Mutations in a minibinder against a Methanoregula protein

The target is the Water Stress and Hypersensitive response protein from Methanoregula, or one domain of it.

Target sequence: MPVLSDPVVTLEGVSLRNVSLSSIGLEVAIRVENPNPLGADLQECLFTVIYPNGGADNRIATGNTGGAKIPARGSAVLRVPVSSDNAALIGALAAFVTHGGIELTIKGTAVLKFLMITKPVPFSRTMSVSIGEIADIVTGQNKKE

Starting binder: SPKYRFANLNAKLLKILALQIAAGVGADVKDFEKEFDKAVKKGLSKVETMREIGKLVKKYQNQ

In silico complex, binder last:
């Protein structure tokens, strides 16, 4: 069996949706990058978005991308409505507005199928997110070198 | 560019978000409403307004 490089799963973005007096809705954009010369069928990606605060991991959202096709040597962005913990989300938002940014961790397992081989790929990535009208988490999109 | 997006919320919905933050941190919601309205009256941007809300959050969390 040829050696397959692990896909890279990153947090592409988070959007606040359906804000009301009783709830905050959340949609998470996940980027899955396939460095391999073979296309992959993502069977699912179960993930959790975590705000680490004072050594405690606060799970602010969980979701599952479902199935998707990831092109050879390419990527896909998957937009996922997520189940969120309102108290944890409020805590993360309070920290976000206080400090002008927070660190978020996305953890999970992407289950990929290359031809007939199914490979579960665990991942954990931490990234900094800052407050701004541009929502400058696009640092990966703005890097040109 | 769809990262963290305050830009998609009009000022009314953004204010509701600020009041939810106040309630969630155990603060006086009236203080947050006043601070939000003050920032808007001064002509602050949405981001600047939420940074003022952040200062108020910090005040309550240090009590």
């Amino acid at each position: 069996m040829p050696v397959l490089s692990d896909p890279v799963v990153t947090l592409e973005g988070v959007s606040l949706r359906n804000v009301s007096l009783s709830s905050i809705g959340l949609e998470v954009a996940i980027r899955v990058e396939n460095p391999n010369p073979l296309g992959a069928d993502l069977q699912e990606c179960l993930f959790t978005v975590i705000y680490p605060n004072g050594g405690a991991d606060n799970r602010i959202a969980t979701g599952n991308t479902g199935g998707a096709k990831i092109p050879a040597r390419g990527s896909a962005v998957l937009r996922v409505p997520v189940s969120s913990d309102n108290a944890a989300l409020i805590g993360a938002l309070a920290a976000f507005v206080t400090h002008g940014g927070i660190e978020l961790t996305i953890k999970g397992t992407a289950v990929l199928k290359f031809l007939m081989i199914t490979k579960p790929v665990p991942f954990s990535r931490t990234m900094s997110v800052s407050i701004g009208e541009i929502a400058d988490i696009v640092t990966g999109q703005n890097k040109k070198e | 560019s769809p990262k963290y997006r305050f830009a998609n919320l009009n000022a009314k919905l953004l204010k509701i978000l600020a009041l939810q933050i106040a309630a969630g941190v155990g603060a006086d919601v009236k203080d947050f409403e006043k601070e939000f309205d003050k920032a808007v009256k001064k002509g602050l941007s949405k981001v600047e307004t939420m940074r003022e809300i952040g200062k108020l959050v910090k005040k309550y969390q240090n009590q």

All structures and binding outcomes here are computational predictions, and none has been measured.

1. Binder G54, in helix 3, just grazes target V97 and T98. Is G54->L predicted to let the binder engage the target more strongly? Result: No, far less strongly. The variant cannot be placed reliably on the target, which suggests there is little room here for leucine. The starting design remains the parent, the best design so far on which each step builds.

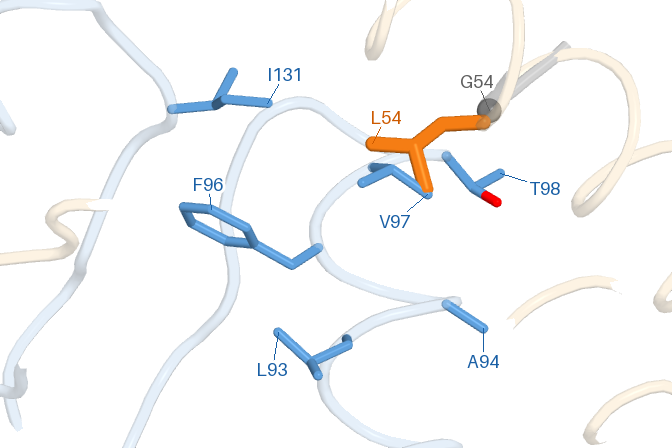
G54->L laid onto the parent's pose near target V97 and T98, with the old residue gray, the new side chain orange and target residues blue. The close-ups each come from a single predicted structure, whose polar contacts are dashed; the text counts only contacts that most of the models share.

2. Binder R51, in helix 3, brushes target I131. If I introduce R51->K, does predicted binding go down? Result: No, it holds about steady. The lysine rests against target I131, and a shift in pose brings binder L9 to target V138 and binder V57 and K58 to target T98. One long, positive side chain probably serves much like the other. The parent stays.

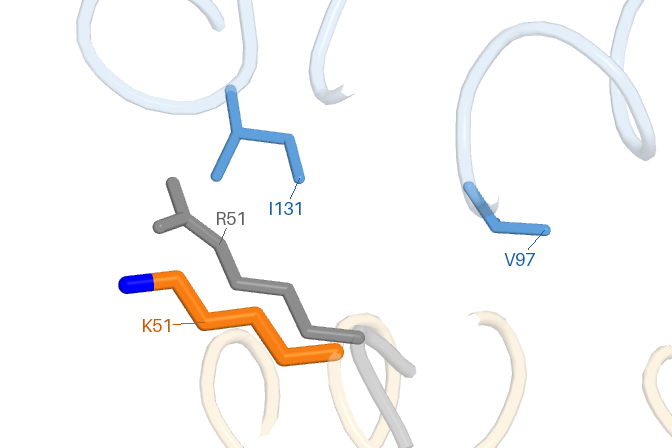
R51->K beside target V97 and I131.

3. Binder L13, in helix 1, only skims target V19. Is L13->E expected to make the binder stickier toward the target? Result: Yes, likely stickier. The glutamate settles against target V19 and the pose moves. Binder F6, K46 and V57 gain contact with target L93, V138 and V97 respectively, while binder K58 eases off target T98. Glutamate may suit this loop because its carbon stem can pack while its charged tip stays in water. L13->E is carried forward.

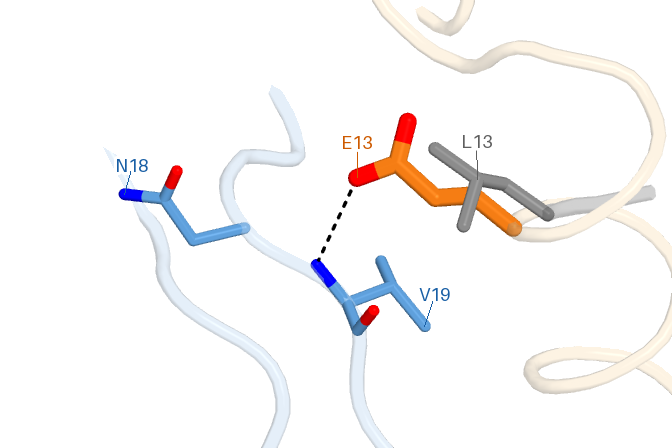
L13->E beside target N18 and V19.

4. Binder loop residue A7 grazes target I137 and V138, while binder V57, in helix 3, lies against target V97 and T98. Will A7->T with V57->K strengthen the modelled engagement? Result: No, it weakens. In a shifted pose, the threonine meets target I134, and the lysine touches target A94 and hydrogen bonds to T98. Giving up valine's nonpolar fit against target V97 may be costly, but neither mutation is tested alone. Both are dropped.

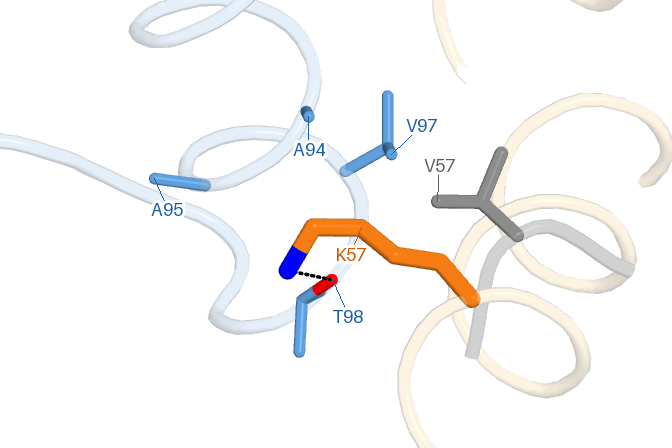
V57->K near target A94, V97 and T98.

5. Binder R5, in the strand, forms a backbone hydrogen bond with target V14, and binder G54 lightly touches target V97 and T98. If I introduce R5->F and G54->A, does computed binding go down? Result: Yes, it drops sharply. The pose shifts, with the phenylalanine among target V14, L16, L93, F96 and I102 and its backbone paired to L16. The alanine presses on target V97. Altered strand pairing or crowding at position 54 could outweigh the added nonpolar contact. The parent is unchanged.

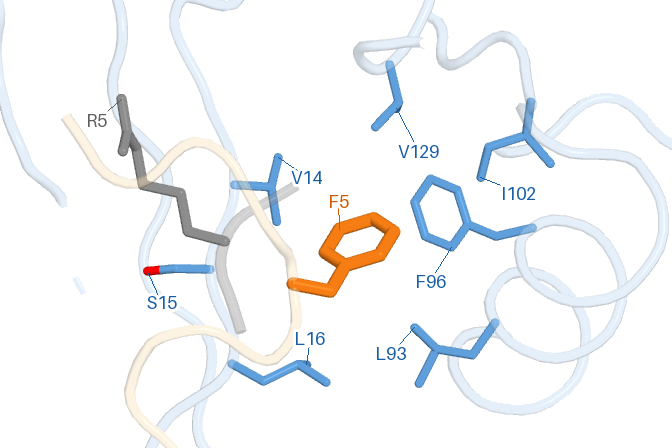
R5->F among target V14, L16, L93, F96 and I102.

6. Binder Q20, in helix 1, hydrogen bonds to the backbone of target S20 and S23 and leans on I24; binder G54 skims target V97 and T98. Are Q20->S and G54->Y predicted to make the binder stickier? Result: No, far less sticky. No dependable bound arrangement emerges. Serine may be too short for glutamine's bonds, and tyrosine is probably too bulky, as leucine appears to be in step 1. Neither is kept.

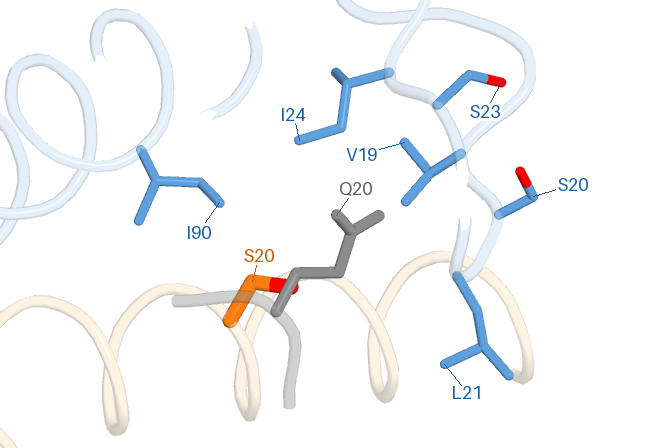
Q20->S near target S20, S23 and I24.

7. Binder I21, in helix 1, sits against target L93 and A94, and binder K58, in helix 3, brushes target T98. Are I21->V and K58->M expected to let the binder engage more strongly? Result: No, less strongly. The valine reaches only target A94, and the methionine lies on target T98. Binder Q20 loses its bond to target S23, and binder V57 leaves target V97. The shorter valine may cover the target helix less well, though its share is uncertain. The parent stands.

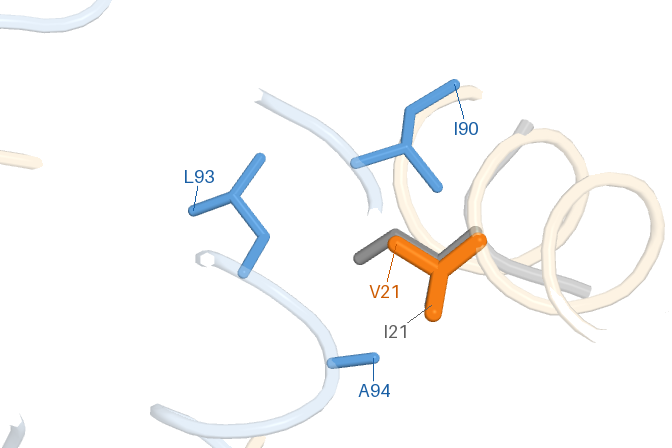
I21->V beside target I90, L93 and A94.

8. Binder S1, at the chain's tip, has no lasting target contact, and binder Q61, in helix 3, grazes target A94 and T98. If I introduce S1->N and Q61->N, does predicted binding go down? Result: Yes, it drops. Neither asparagine holds a steady contact. Binder K58 gains target T98, while binder L17 loses target I24 and binder Q20 its bond to target S23. Nothing at the mutated sites clearly explains the decline, and both mutations are dropped.

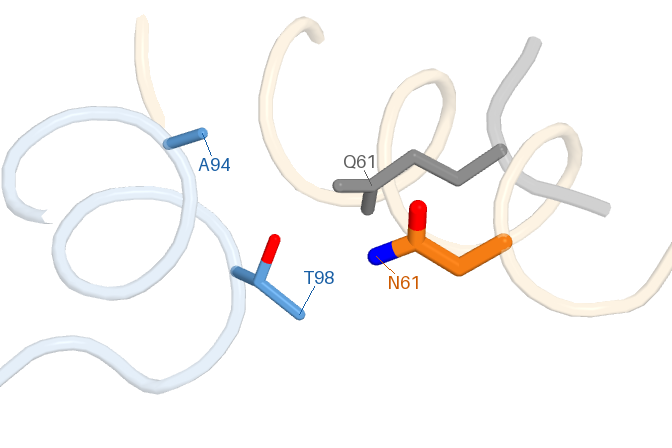
Q61->N near target A94 and T98.

9. In helix 1, binder I16 lies along target V19, S20 and L21, while binder Q20 bonds to the backbone of target S20 and S23 and touches I24. Are I16->F and Q20->M expected to make the binder stickier? Result: No, likely less sticky. The phenylalanine keeps the same partners, and the methionine meets target S20, L21 and I24 without hydrogen bonding. Losing glutamine's amide is a plausible cause, consistent with step 6, but the larger ring may also matter. The parent stays.

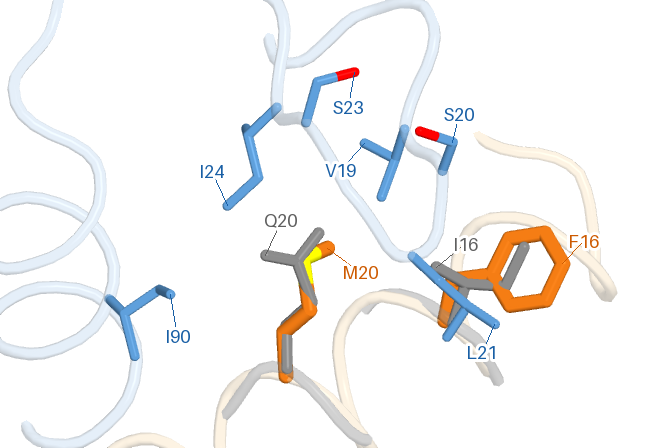
Q20->M and I16->F near target V19, S20, L21 and I24.

10. In the binder's loops, P2 touches target M127, and L9 rests on target L16 and V19. Will P2->N with L9->H strengthen the modelled engagement? Result: No, it is about as strong. Neither new residue keeps a steady contact, but the pose shifts, bringing binder V47 onto target I131 and binder K58 onto target T98. These gains may offset the losses. Neither mutation is carried forward.

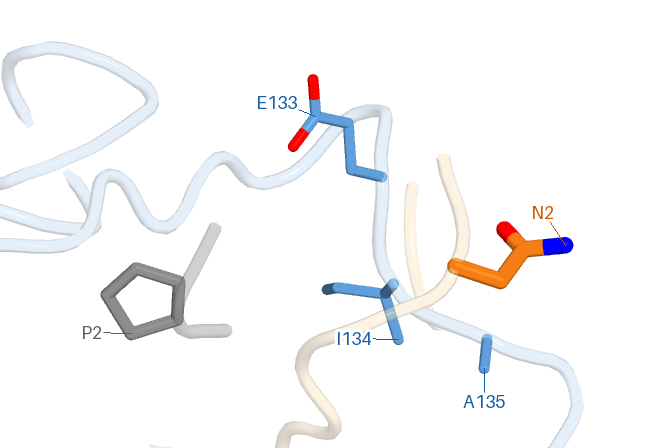
P2->N, with the parent laid onto the new pose, near target E133, I134 and A135.

11. Binder L17, in helix 1, nestles against target L16 and I24. If I introduce L17->Y, does computed binding go down? Result: Yes, it drops steeply. The tyrosine keeps target L16 but trades I24 for L93 and V97, and binder I21 also reaches target V97. A large ring with a polar hydroxyl probably fits this nonpolar patch less well than leucine, despite having more neighbours. The parent keeps L17.

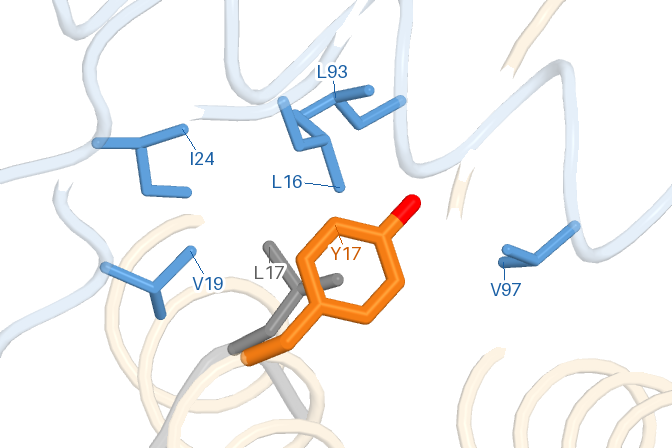
L17->Y among target L16, I24, L93 and V97.

12. Binder F6, in the loop after the strand, contacts target L16, L93 and F96, while binder A11, in helix 1, has no steady partner. Are F6->W and A11->R predicted to make the binder stickier? Result: Yes, stickier. The tryptophan lies on target F96 and V97, and the arginine makes no lasting contact. As the pose shifts, binder P2 gains a backbone hydrogen bond with target S130, and binder K3 and Y4 reach target G132 and S15 respectively. Better seating of the strand may explain the gain, but either mutation could be responsible. Both enter the parent.

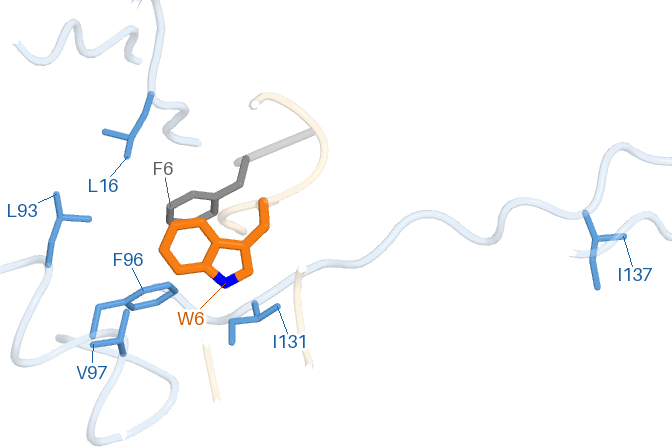
F6->W near target L16, L93, F96 and V97.

13. Binder Y4, in the strand, touches target V14, S15, L16 and F96 and pairs with the backbone of S130 and G132; binder W6 lies on target F96 and V97. Are Y4->F and W6->F expected to let the binder engage more strongly? Result: Yes, more strongly. Binder F4 keeps the backbone bonds and sits among target V14, L16, L93 and F96, while the restored F6 meets target I131. Binder K3 and R5 gain backbone bonds to target V14. Removing the hydroxyl may let the ring settle into this nonpolar pocket, although the two mutations are not separated. This variant becomes the parent.

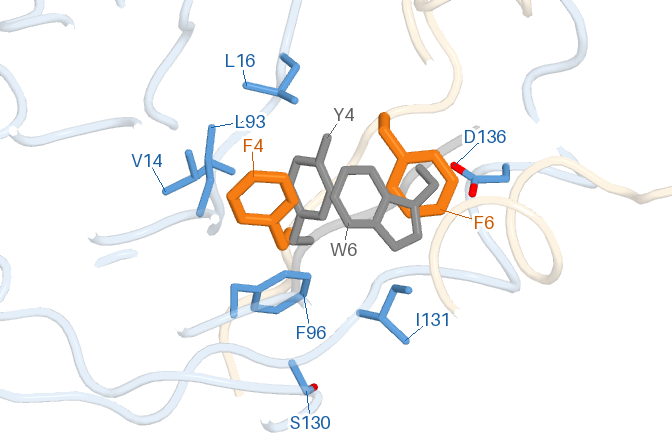
Y4->F and W6->F near target V14, L16, L93, F96 and I131.

14. Binder E13 now both touches target V19 and hydrogen bonds to its backbone, and binder G54 still grazes target V97 and T98. If I introduce E13->Y and G54->L, does predicted binding go down? Result: Yes, by a wide margin. The tyrosine touches target V19 without the bond. The leucine meets target V97, while binder V57 and K58 lose target T98. Bulk at position 54 may pry helix 3 away, in keeping with step 1, and losing glutamate may add to the cost. The parent stays.

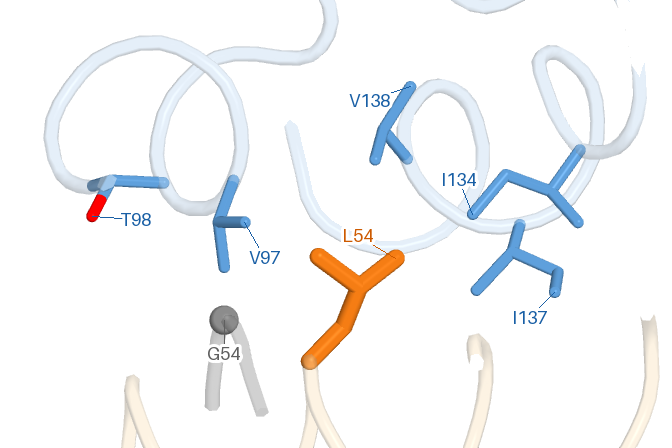
G54->L near target V97, T98 and I134.

15. Binder R5 pairs with the backbone of target V14 and L16 and touches S15, while binder E13 bonds to target V19. Are R5->N and E13->W expected to make the binder stickier? Result: No, likely far less sticky. The asparagine preserves the strand contacts, but the tryptophan meets target V19 without a hydrogen bond, and binder Q20 loses a bond to target N86. The missing polar contacts may contribute, though neither mutation can be singled out. Both are dropped.

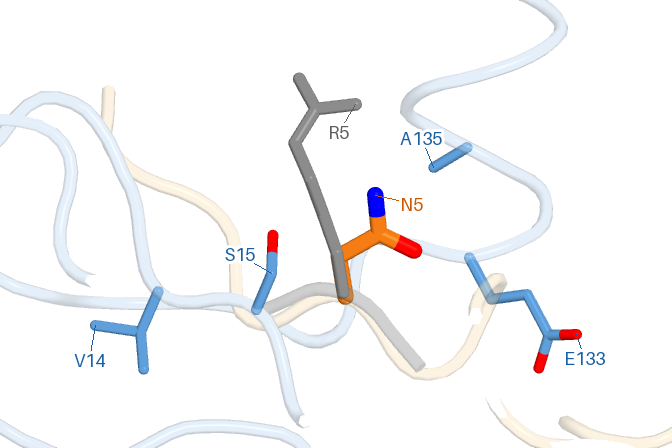
R5->N near target V14, S15 and E133.

16. Binder R5 again starts against target S15, paired with the backbone of target V14 and L16. Will R5->I alone strengthen the modelled engagement? Result: No, it weakens. The isoleucine keeps all of these contacts, so they do not explain the decline. Elsewhere, binder L9 moves from target N18 to R17, and binder E13 gains a bond to target N18. Binder Q20 and V57 lose target N86 and V97 respectively, so the cost may be indirect. The parent keeps R5.

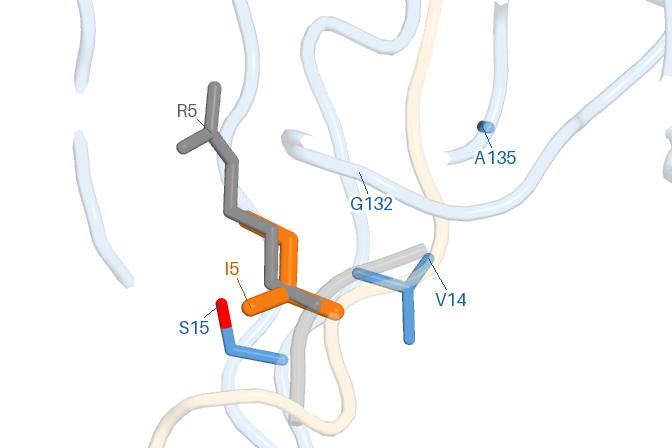
R5->I near target V14, S15 and G132.

17. Binder P2 lies against target L11, E12, M127 and V129 and pairs with the backbone of S130; binder L9 touches target L16, N18 and V19. If I introduce P2->Y and L9->W, does computed binding go down? Result: Yes, it drops sharply. The tyrosine meets target E12, G13 and V129 and pairs with S128 and S130, while the tryptophan retains only target L16. Binder K3 loses its bonds to target V14 and S130, and binder F4 leaves target L93. One or both rings probably unseat the strand. Neither is kept.

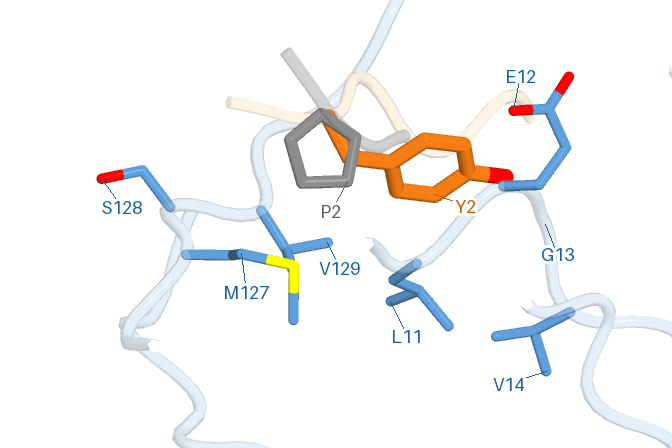
P2->Y near target L11, E12, G13, M127 and V129.

The best design in the series comes from step 13: SPKFRFANLNRKELKILALQIAAGVGADVKDFEKEFDKAVKKGLSKVETMREIGKLVKKYQNQ

It differs from the start by Y4->F, A11->R and L13->E. Its interface is confidently modelled, and its predicted binding is far better.

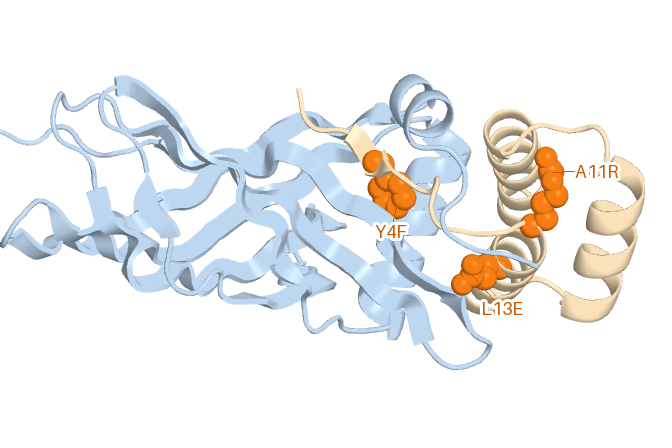
The whole final complex, with the target pale blue, the binder pale orange and side chains that differ from the start as orange spheres.

Against this target, the predictions favor binder residues 2 to 5 pairing by backbone with target E12, V14 and L16 on one side and S130 and G132 on the other. The best version has proline at 2, arginine at 5, and phenylalanine at 4 in the nonpolar pocket of target V14, L16, L93 and F96. Binder F6 and L9 add nonpolar contact nearby.

In helix 1, they favor glutamate at 13 and glutamine at 20, which can hydrogen bond to the backbone of target V19 and S20, alongside the binder's aliphatic I16, L17 and I21. In helix 3, they favor glycine at 54 and valine at 57, facing target V97 and T98.

Single mutations argue most clearly against leucine at 54, tyrosine at 17 and isoleucine at 5. Paired mutations suggest, less firmly, avoiding other side chains at 54, aromatic rings at 13, large rings at 2 and 9 together, and the loss of glutamine at 20.